The target is a protein of the 4'-phosphopantetheinyl transferase superfamily from an unclassified Mycoplasma, possibly a single domain of it. The binder is a 121-residue nanobody.

Target sequence: MFKIGVDATNINRFINKKTSFINRVLSTQELAEYNQITDQNLKAKFLARAWAIKESIYKIDNSYIDFRNIDLVKKNNIWEFKNFCISITYVDNLVISVAISKEKNEKI

Starting nanobody: QVQLVESGGRLVQTGGSLRLSCAASGDIDNIIVMGWFRQAPGKEREFVAAIRSPFGRPYYADSVAGRFTISRDNAKNTVALQMNSLKPEDTAIYYCAALAIVGPTKSKVYWGQGTQVTVSS

Predicted complex (target, then binder):
């Protein structure tokens, strides 16, 4: 059984965000990566992607209300977190994320 | 730390409307989500509505969806609950709640004092 979450957000919403906002969204690992980015547009894109993915996960599983506890990892060109597979796309300034929860099938 | 103060609870008739307000103070930049819970006499506290800070979509319990609207005023650090088409089963103490960061991996829920809403038949 799979569950699907979808979210879209505009990259422009994430330009020049306060440090306090960034710290509420990103995991410790993601914050380390974020702080190495110098270009403001790439920073906004990084935040918008993280936000869209984490919102799509939250729609599947509301226990992930604190986004700092979602540590996104890219493996084989696919974003993953625990039992979630994620696909993203960009249209102009929109980022769109689809999350699908993987079925745990130790028997099937 | 976060402090929350509710206002607006009162007696209203069935079918009426009421607006609750909650003002947040203290470490407001640490707030992740603000919302409303309610507790009727002899029942467990139940979720009503929530909205992520500083922006995000609202979430509602099924029992209030379409009748209640949660909104946020970031300039005043307040959230409001507009309650329409009130029913006697909406009678409860309504609590403002905020989930806020308290450490690198920890968050905590802060509660207001509650405001009584009574819906007469």
């Amino acid at each position: 059984m799979f569950k699907i979450g979808v979210d879209a957000t505009n990259i422009n919403r994430f330009i020049n965000k306060k440090t306090s906002f960034i710290n509420r969204v990103l995991s410790t690992q993601e914050l380390a990566e974020y702080n190495q980015i110098t270009d403001q547009n790439l920073k906004a894109k990084f935040l918008a992607r993280a936000w869209a993915i984490k919102e799509s996960i939250y729609k599947i599983d509301n226990s992930y209300i604190d986004f700092r506890n979602i540590d996104l990892v890219k493996k084989n060109n696919i974003w993953e977190f625990k039992n979630f597979c994620i696909s993203i796309t960009y249209v102009d300034n929109l980022v769109i994320s689809v999350a699908i929860s993987k079925e745990k099938n130790e028997k099937i | 730390q976060v402090q929350l103060v509710e206002s607006g609870g009162r007696l209203v008739q069935t079918g009426g409307s009421l607006r609750l307000s909650c003002a947040a103070s203290g470490d407001i930049d640490n707030i992740i989500v603000m919302g409303w819970f309610r507790q009727a006499p002899g029942k467990e506290r139940e979720f009503v509505a929530a909205i992520r800070s500083p922006f995000g979509r609202p979430y509602y319990a099924d029992s209030v969806a379409g009748r209640f609207t949660i909104s946020r005023d970031n300039a005043k650090n307040t959230v409001a609950l507009q309650m329409n088409s009130l029913k006697p089963e909406d009678t409860a103490i309504y609590y403002c709640a905020a989930l806020a960061i308290v450490g690198p991996t920890k968050s905590k829920v802060y509660w207001g004092q509650g405001t009584q809403v009574t819906v007469s038949s």

The site on the target is mostly helical. It mixes aromatic residues (Phe14, Phe21, Trp51, Tyr58, Phe67) with charged ones (Arg13, Arg24, Glu55, Lys59, Arg68), while loops contribute Lys17, Ile65 and Asp66. Numbering runs sequentially along each chain and follows no antibody scheme.

All structures and effects on binding here are computed predictions, with nothing measured. Each round makes substitutions in the binder and compares the result with the reference, the best design so far.

## Round 1

Suppose the starting design acquires aspartate 29 to leucine, asparagine 30 to serine and arginine 57 to tryptophan: which way would binding move?

Downward, by prediction, so the start remains the reference. Leu29 keeps a backbone hydrogen bond to the target's Arg24 but loses the packing on Ser20, and position 30 only grazes Arg24 either way. Trp57 leaves the like-charged target Lys59 to rest on Arg13 and Trp51. That looks helpful, yet the set loses, and no substitution can be singled out.

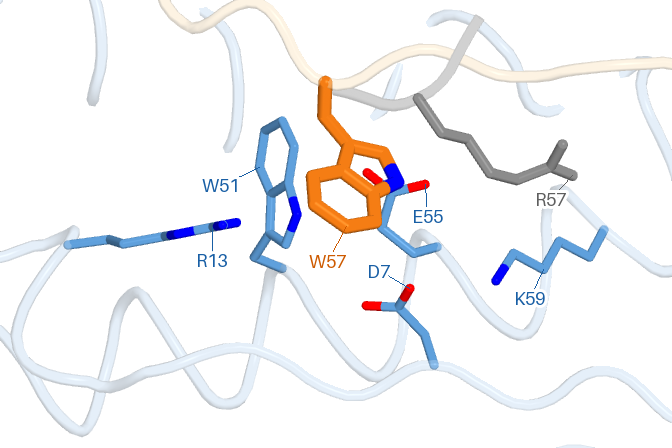
Arginine 57 to tryptophan near the target's Arg13, Trp51, Glu55 and Lys59, with the old side chain gray, the new one orange and target residues blue. The close-ups each come from a single predicted structure, whose polar contacts are dashed; the text follows the consensus of the predictions, so the two can differ.

## Round 2

Is isoleucine 101 to valine affinity-enhancing, affinity-reducing or affinity-neutral?

Affinity-neutral, as modelled, and the reference is unchanged. In CDR3, Ile101 lies against the target's Arg24 and Arg68. Valine, one carbon smaller, keeps only Arg68, which suggests that the Arg24 contact is dispensable at this position.

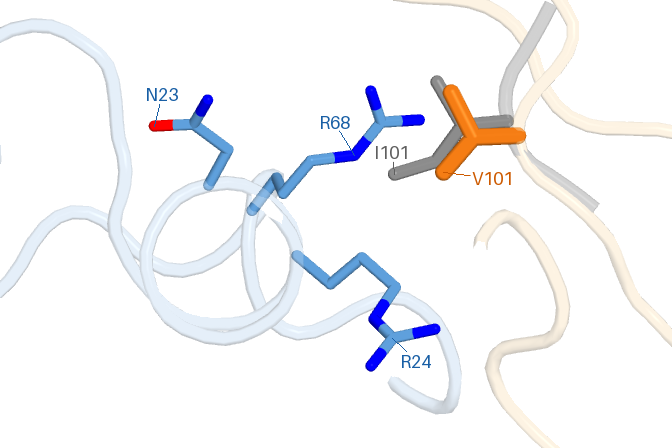
Isoleucine 101 to valine beside the target's Asn23, Arg24 and Arg68.

## Round 3

What is the effect of aspartate 29 to alanine, phenylalanine 55 to tryptophan and glycine 103 to alanine?

Negative, and strongly so in the prediction; the set is dropped. The variant has no reliable pose. In the reference, Asp29 and Gly103 make backbone hydrogen bonds to the target's Arg24 and Arg68, and Phe55 sits among Arg13, Phe14, Lys17, Phe21 and Trp51. Added bulk at 55 or 103 could be responsible.

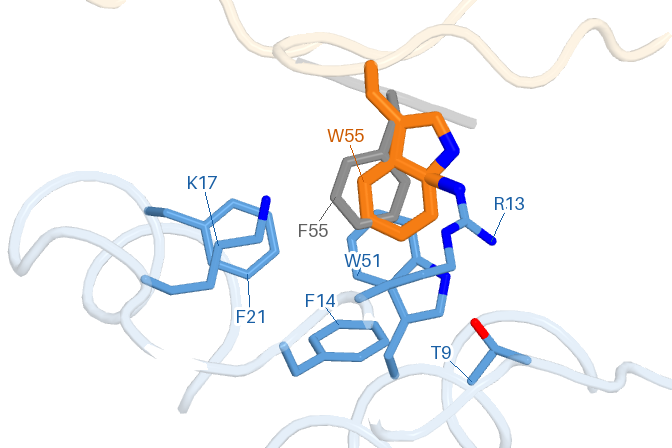
Phenylalanine 55 to tryptophan among the target's Arg13, Phe14, Lys17, Phe21 and Trp51.

## Round 4

What is the binding verdict on proline 54 to alanine?

Very favorable: predicted binding is much stronger, and this becomes the reference. In CDR2, Pro54 rests on the target's Phe21, whereas Ala54 reaches Trp51 as well. The binder's Arg57 stops packing on Lys59, meets Trp51 and forms a salt bridge with Glu55, though the binder's Ile31 and Ile101 lose their Arg24 contacts. Removing the rigid proline ring probably lets the loop settle more closely.

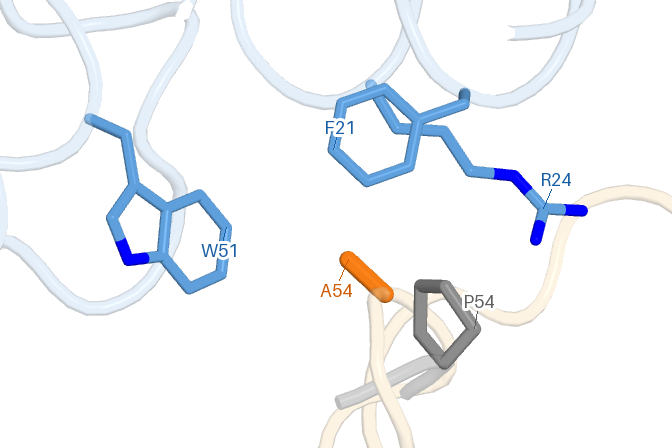
Proline 54 to alanine beside the target's Phe21, Arg24 and Trp51.

## Round 5

Do tyrosine 59 to phenylalanine, leucine 99 to glutamine and lysine 106 to tyrosine loosen the binder's hold?

Yes, the predicted hold is greatly reduced, and the reference stands. No dependable complex emerges. Phenylalanine lacks the hydroxyl with which Tyr59 hydrogen-bonds to the target's Glu55, and glutamine brings a polar group to Leu99's hydrophobic contact with Ile65. Either could matter; Lys106 bonds to the target's Arg68 through backbone.

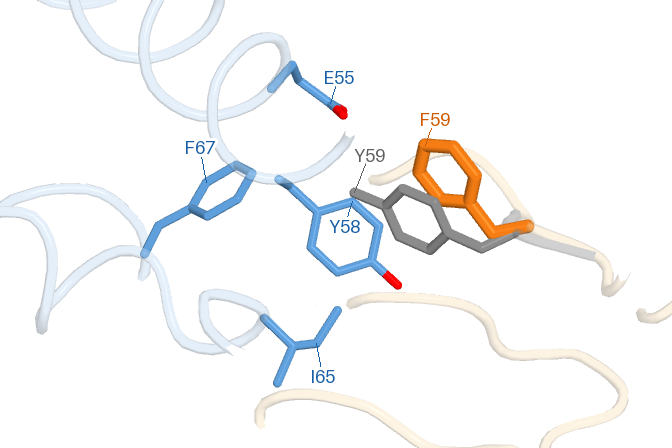
Tyrosine 59 to phenylalanine, overlaid on the reference pose, near the target's Glu55, Tyr58, Ile65 and Phe67.

## Round 6

Does the binder bind better with leucine 99 to histidine?

No, it is predicted to bind far worse, so leucine stays. His99 still touches the target's Ile65, but a flat, polar ring is probably a poorer partner for that aliphatic side chain. The binder also loses Arg57's packing on Trp51 and Ser107's hydrogen bond to Asp66, although its Ile101 regains Arg24.

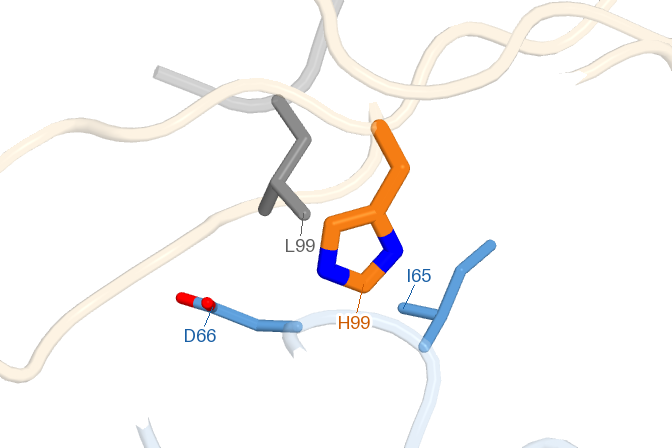
Leucine 99 to histidine beside the target's Ile65 and Asp66.

## Round 7

If the reference takes phenylalanine 55 to tryptophan alone, where does binding go?

Sharply downward, most likely, and the substitution is discarded. Trp55 touches the same target residues as Phe55, but the binder's Ile32 comes off Arg24 and its Arg57 off Trp51. The larger ring may prop the surfaces apart, so an unchanged set of neighbours need not mean an equal fit.

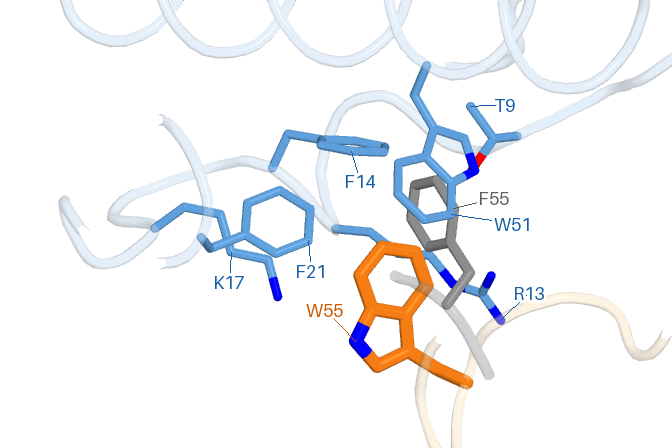
Phenylalanine 55 to tryptophan, with the old binder overlaid on the new pose, among the target's Arg13, Phe14, Lys17, Phe21 and Trp51.

## Round 8

How should phenylalanine 55 to glutamine be classed for affinity?

As strongly affinity-reducing in the prediction, so it is set aside. The binder's placement becomes uncertain. Phe55 covers the target's Phe14, Phe21 and Trp51, and a polar amide there would probably give up water without finding good hydrogen-bond partners.

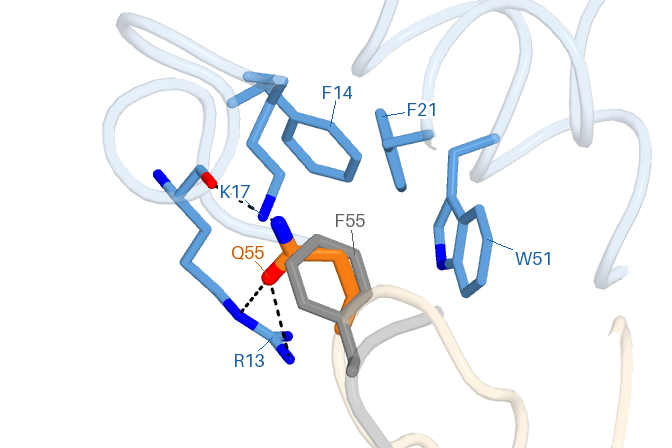
Phenylalanine 55 to glutamine among the target's Arg13, Phe14, Lys17, Phe21 and Trp51.

## Round 9

What does isoleucine 101 to tyrosine do to binding?

Negative, by a wide computed margin, and isoleucine stays. The variant yields no trustworthy pose. Ile101 lies against the target's Arg68, and since valine is tolerated on the starting design, the likely trouble is the bulk of the tyrosine ring.

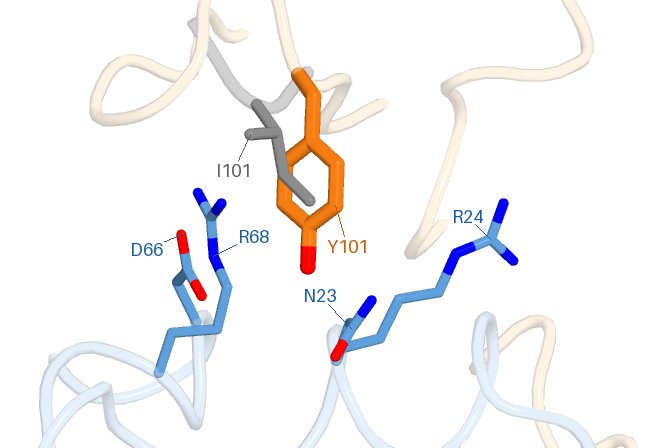
Isoleucine 101 to tyrosine near the target's Asn23, Arg24, Asp66 and Arg68.

## Round 10

What is the verdict on tyrosine 59 to tryptophan, isoleucine 101 to tyrosine and proline 104 to arginine?

Unfavorable: predicted binding is much weaker, and none is kept. The pose is unresolved. Tryptophan removes the hydroxyl that bonds to the target's Glu55, and Arg104 brings positive charge near the target's Arg68. Tyr101 is already damaging alone, so this says little about its companions.

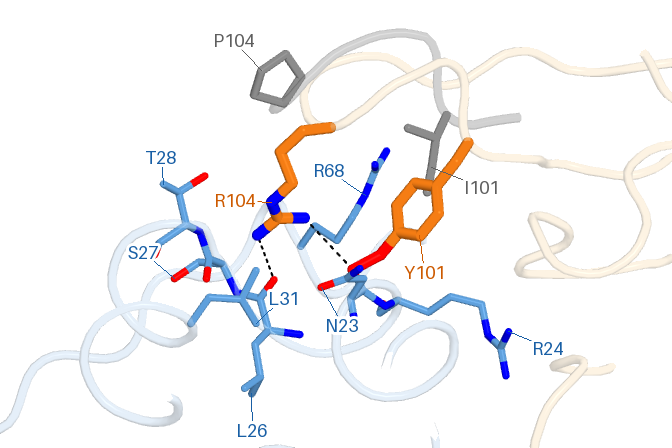
Isoleucine 101 to tyrosine and proline 104 to arginine near the target's Asn23, Arg24, Thr28 and Arg68.

## Round 11

Is the binder's grip weakened by arginine 52 to serine, arginine 57 to methionine and threonine 105 to serine?

Yes, severely, according to the prediction, and the reference is retained. The variant cannot be placed with confidence. Arg52 lies along the target's Trp51, Ile65 and Phe67 and hydrogen-bonds to the Ile65 backbone, a reach serine lacks. Methionine cannot replace Arg57's salt bridge to Glu55. Thr105 only brushes the target's Asn69, making the lost arginines the likelier causes.

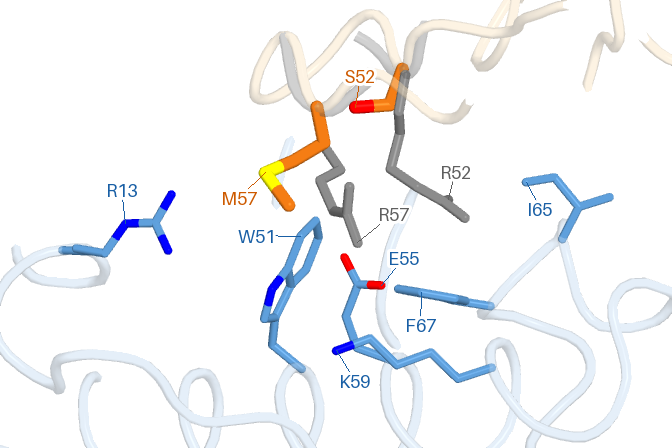
Arginine 52 to serine and arginine 57 to methionine, overlaid on the reference pose, near the target's Trp51, Glu55, Ile65 and Phe67.

## Round 12

Is binding better with arginine 52 to lysine, phenylalanine 55 to glutamate and serine 107 to threonine?

No, it is expected to be far worse, and all are discarded. No clear binding mode appears. Glutamate would put a charge against the target's aromatic patch, lysine lacks Arg52's flat guanidinium group, and threonine adds a methyl where Ser107 bonds to the target's Asp66. Their shares cannot be separated.

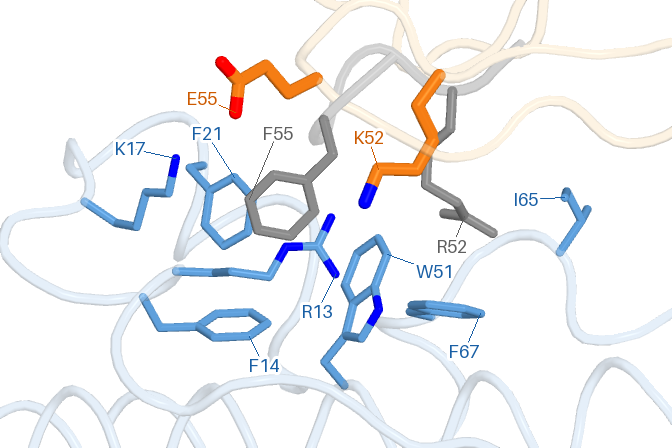
Arginine 52 to lysine and phenylalanine 55 to glutamate, overlaid on the reference pose, near the target's Phe14, Phe21, Trp51, Ile65 and Phe67.

## Round 13

Given isoleucine 32 to tyrosine, tyrosine 59 to tryptophan and serine 107 to asparagine, which way would binding shift?

Steeply downward, most likely, leaving the reference in place. The modelled complex is unreliable. Ile32 lies against the target's Arg24 and Asp66, Tyr59 against Glu55, Tyr58 and Ile65, and Ser107 bonds to Asp66. Every replacement is larger, so crowding is plausible, though its location is unknown.

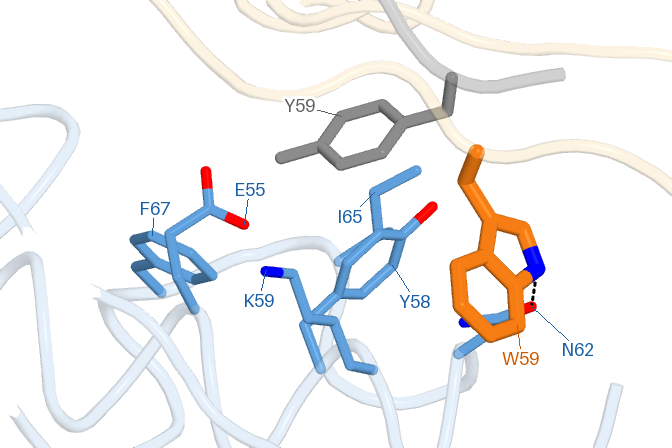
Tyrosine 59 to tryptophan near the target's Glu55, Tyr58, Lys59, Ile65 and Phe67.

## Round 14

Taken together, do aspartate 29 to glutamate, phenylalanine 55 to isoleucine and isoleucine 101 to aspartate enhance affinity, reduce it or leave it alone?

They greatly reduce predicted affinity and are not carried forward. There is no convincing pose. Asp29's bond to the target's Arg24 uses backbone, which glutamate shares. Ile55 is hydrophobic, but branches close to the backbone and may fit the aromatic patch poorly. Asp101 trades a nonpolar contact with the target's Arg68 for a charge, with no evident rescue.

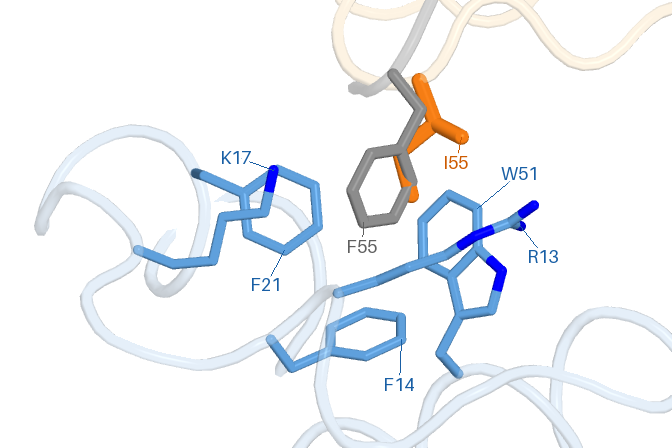
Phenylalanine 55 to isoleucine among the target's Arg13, Phe14, Lys17, Phe21 and Trp51.

## Round 15

What verdict sums up the effect of proline 104 to glycine?

Negative, with a large predicted loss, so proline stays. Pro104 only skims the target's Thr28 and Arg68, and glycine still skims Arg68. However, the binder's Gly103 loses its backbone hydrogen bond to Arg68, and its Ile32 leaves Asp66. Proline probably serves by holding CDR3 in shape.

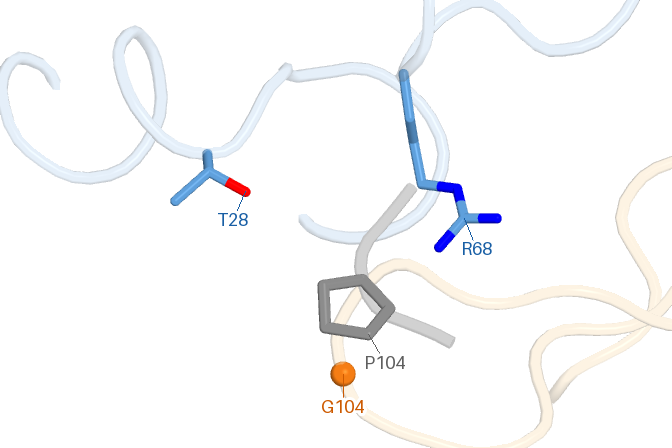
Proline 104 to glycine near the target's Thr28 and Arg68.

## Round 16

How does binding fare with isoleucine 28 to threonine, serine 53 to valine and phenylalanine 55 to leucine?

Favorably: it is predicted to be stronger, and this becomes the reference. Binder position 28 makes no lasting contact either way. Val53 replaces serine's hydrogen bond to the target's Arg24 with packing, and the binder's Ile31 recovers its backbone bond to that arginine. Leu55 gives up Arg13 and Lys17 but keeps Phe14, Phe21 and Trp51, suggesting that the aromatic residues are the important partners. The gain belongs to the set.

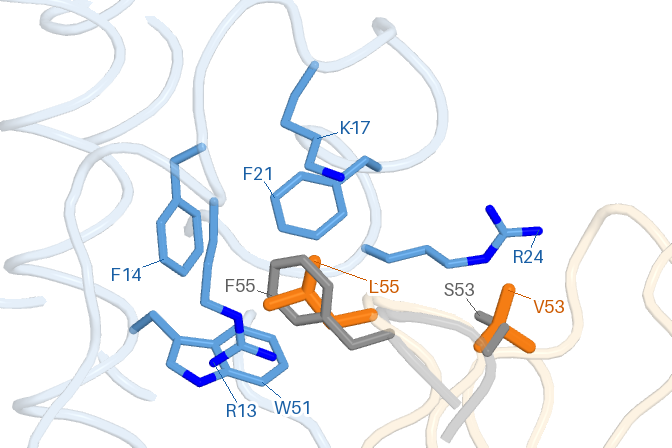
Phenylalanine 55 to leucine and serine 53 to valine near the target's Phe14, Phe21, Arg24 and Trp51.

## Round 17

Do isoleucine 32 to leucine, valine 102 to threonine and valine 109 to tryptophan reduce the binder's hold?

No, the predicted hold becomes firmer, and all are kept. Leu32 meets the target's Arg24 and Asp66 just as isoleucine does, while binder positions 102 and 109 stay without persistent target contact. The contacts do not explain the gain.

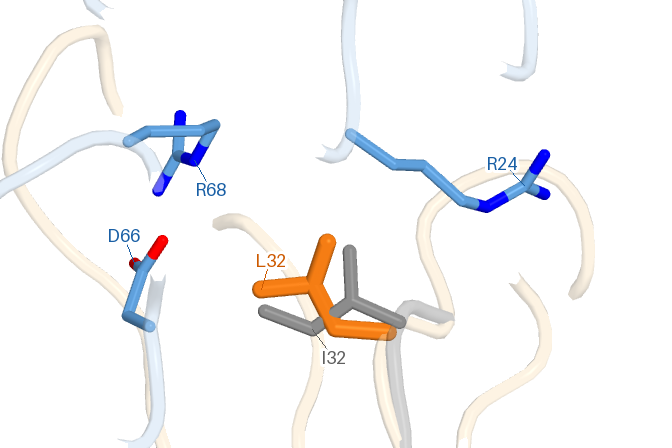
Isoleucine 32 to leucine beside the target's Arg24, Asp66 and Arg68.

## What the target wants

The best design combines the substitutions of rounds 4, 16 and 17. It is predicted to bind far better than the start, with a confidently modelled interface.

Final nanobody: QVQLVESGGRLVQTGGSLRLSCAASGDTDNILVMGWFRQAPGKEREFVAAIRVALGRPYYADSVAGRFTISRDNAKNTVALQMNSLKPEDTAIYYCAALAITGPTKSKWYWGQGTQVTVSS

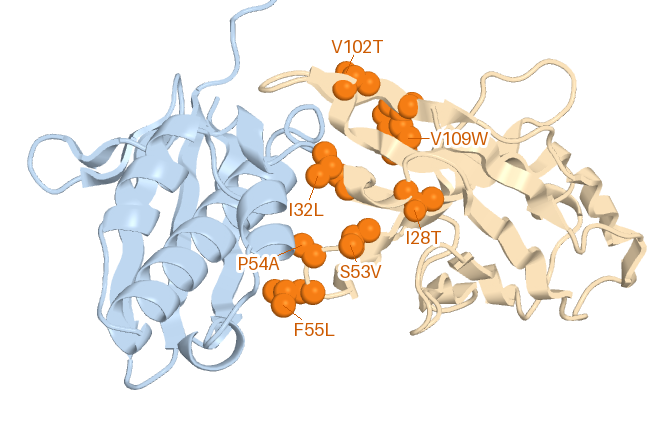
The whole final complex, with the target pale blue, the binder pale orange and side chains that differ from the start as orange spheres.

In CDR2, the predictions favor a small alanine at 54 and a moderately sized hydrophobic residue, leucine or phenylalanine, at 55, facing the target's aromatic patch of Phe14, Phe21 and Trp51. They support keeping Arg52 against the target's Trp51 and Phe67, and Arg57 and Tyr59 paired with its Glu55, although these positions are changed only in combinations.

Elsewhere they favor aliphatic side chains: Leu32 and Val53 against the target's Arg24, Leu99 against Ile65, and isoleucine or valine at 101 against Arg68. The binder's backbone matters too, bonding to Arg24 from CDR1 and to Arg68 and Asn69 from CDR3, where Pro104 appears to preserve the shape.

The clearest things to avoid, by prediction, are tryptophan or glutamine at binder position 55, histidine at 99, tyrosine at 101, glycine at 104 and a return to proline at 54.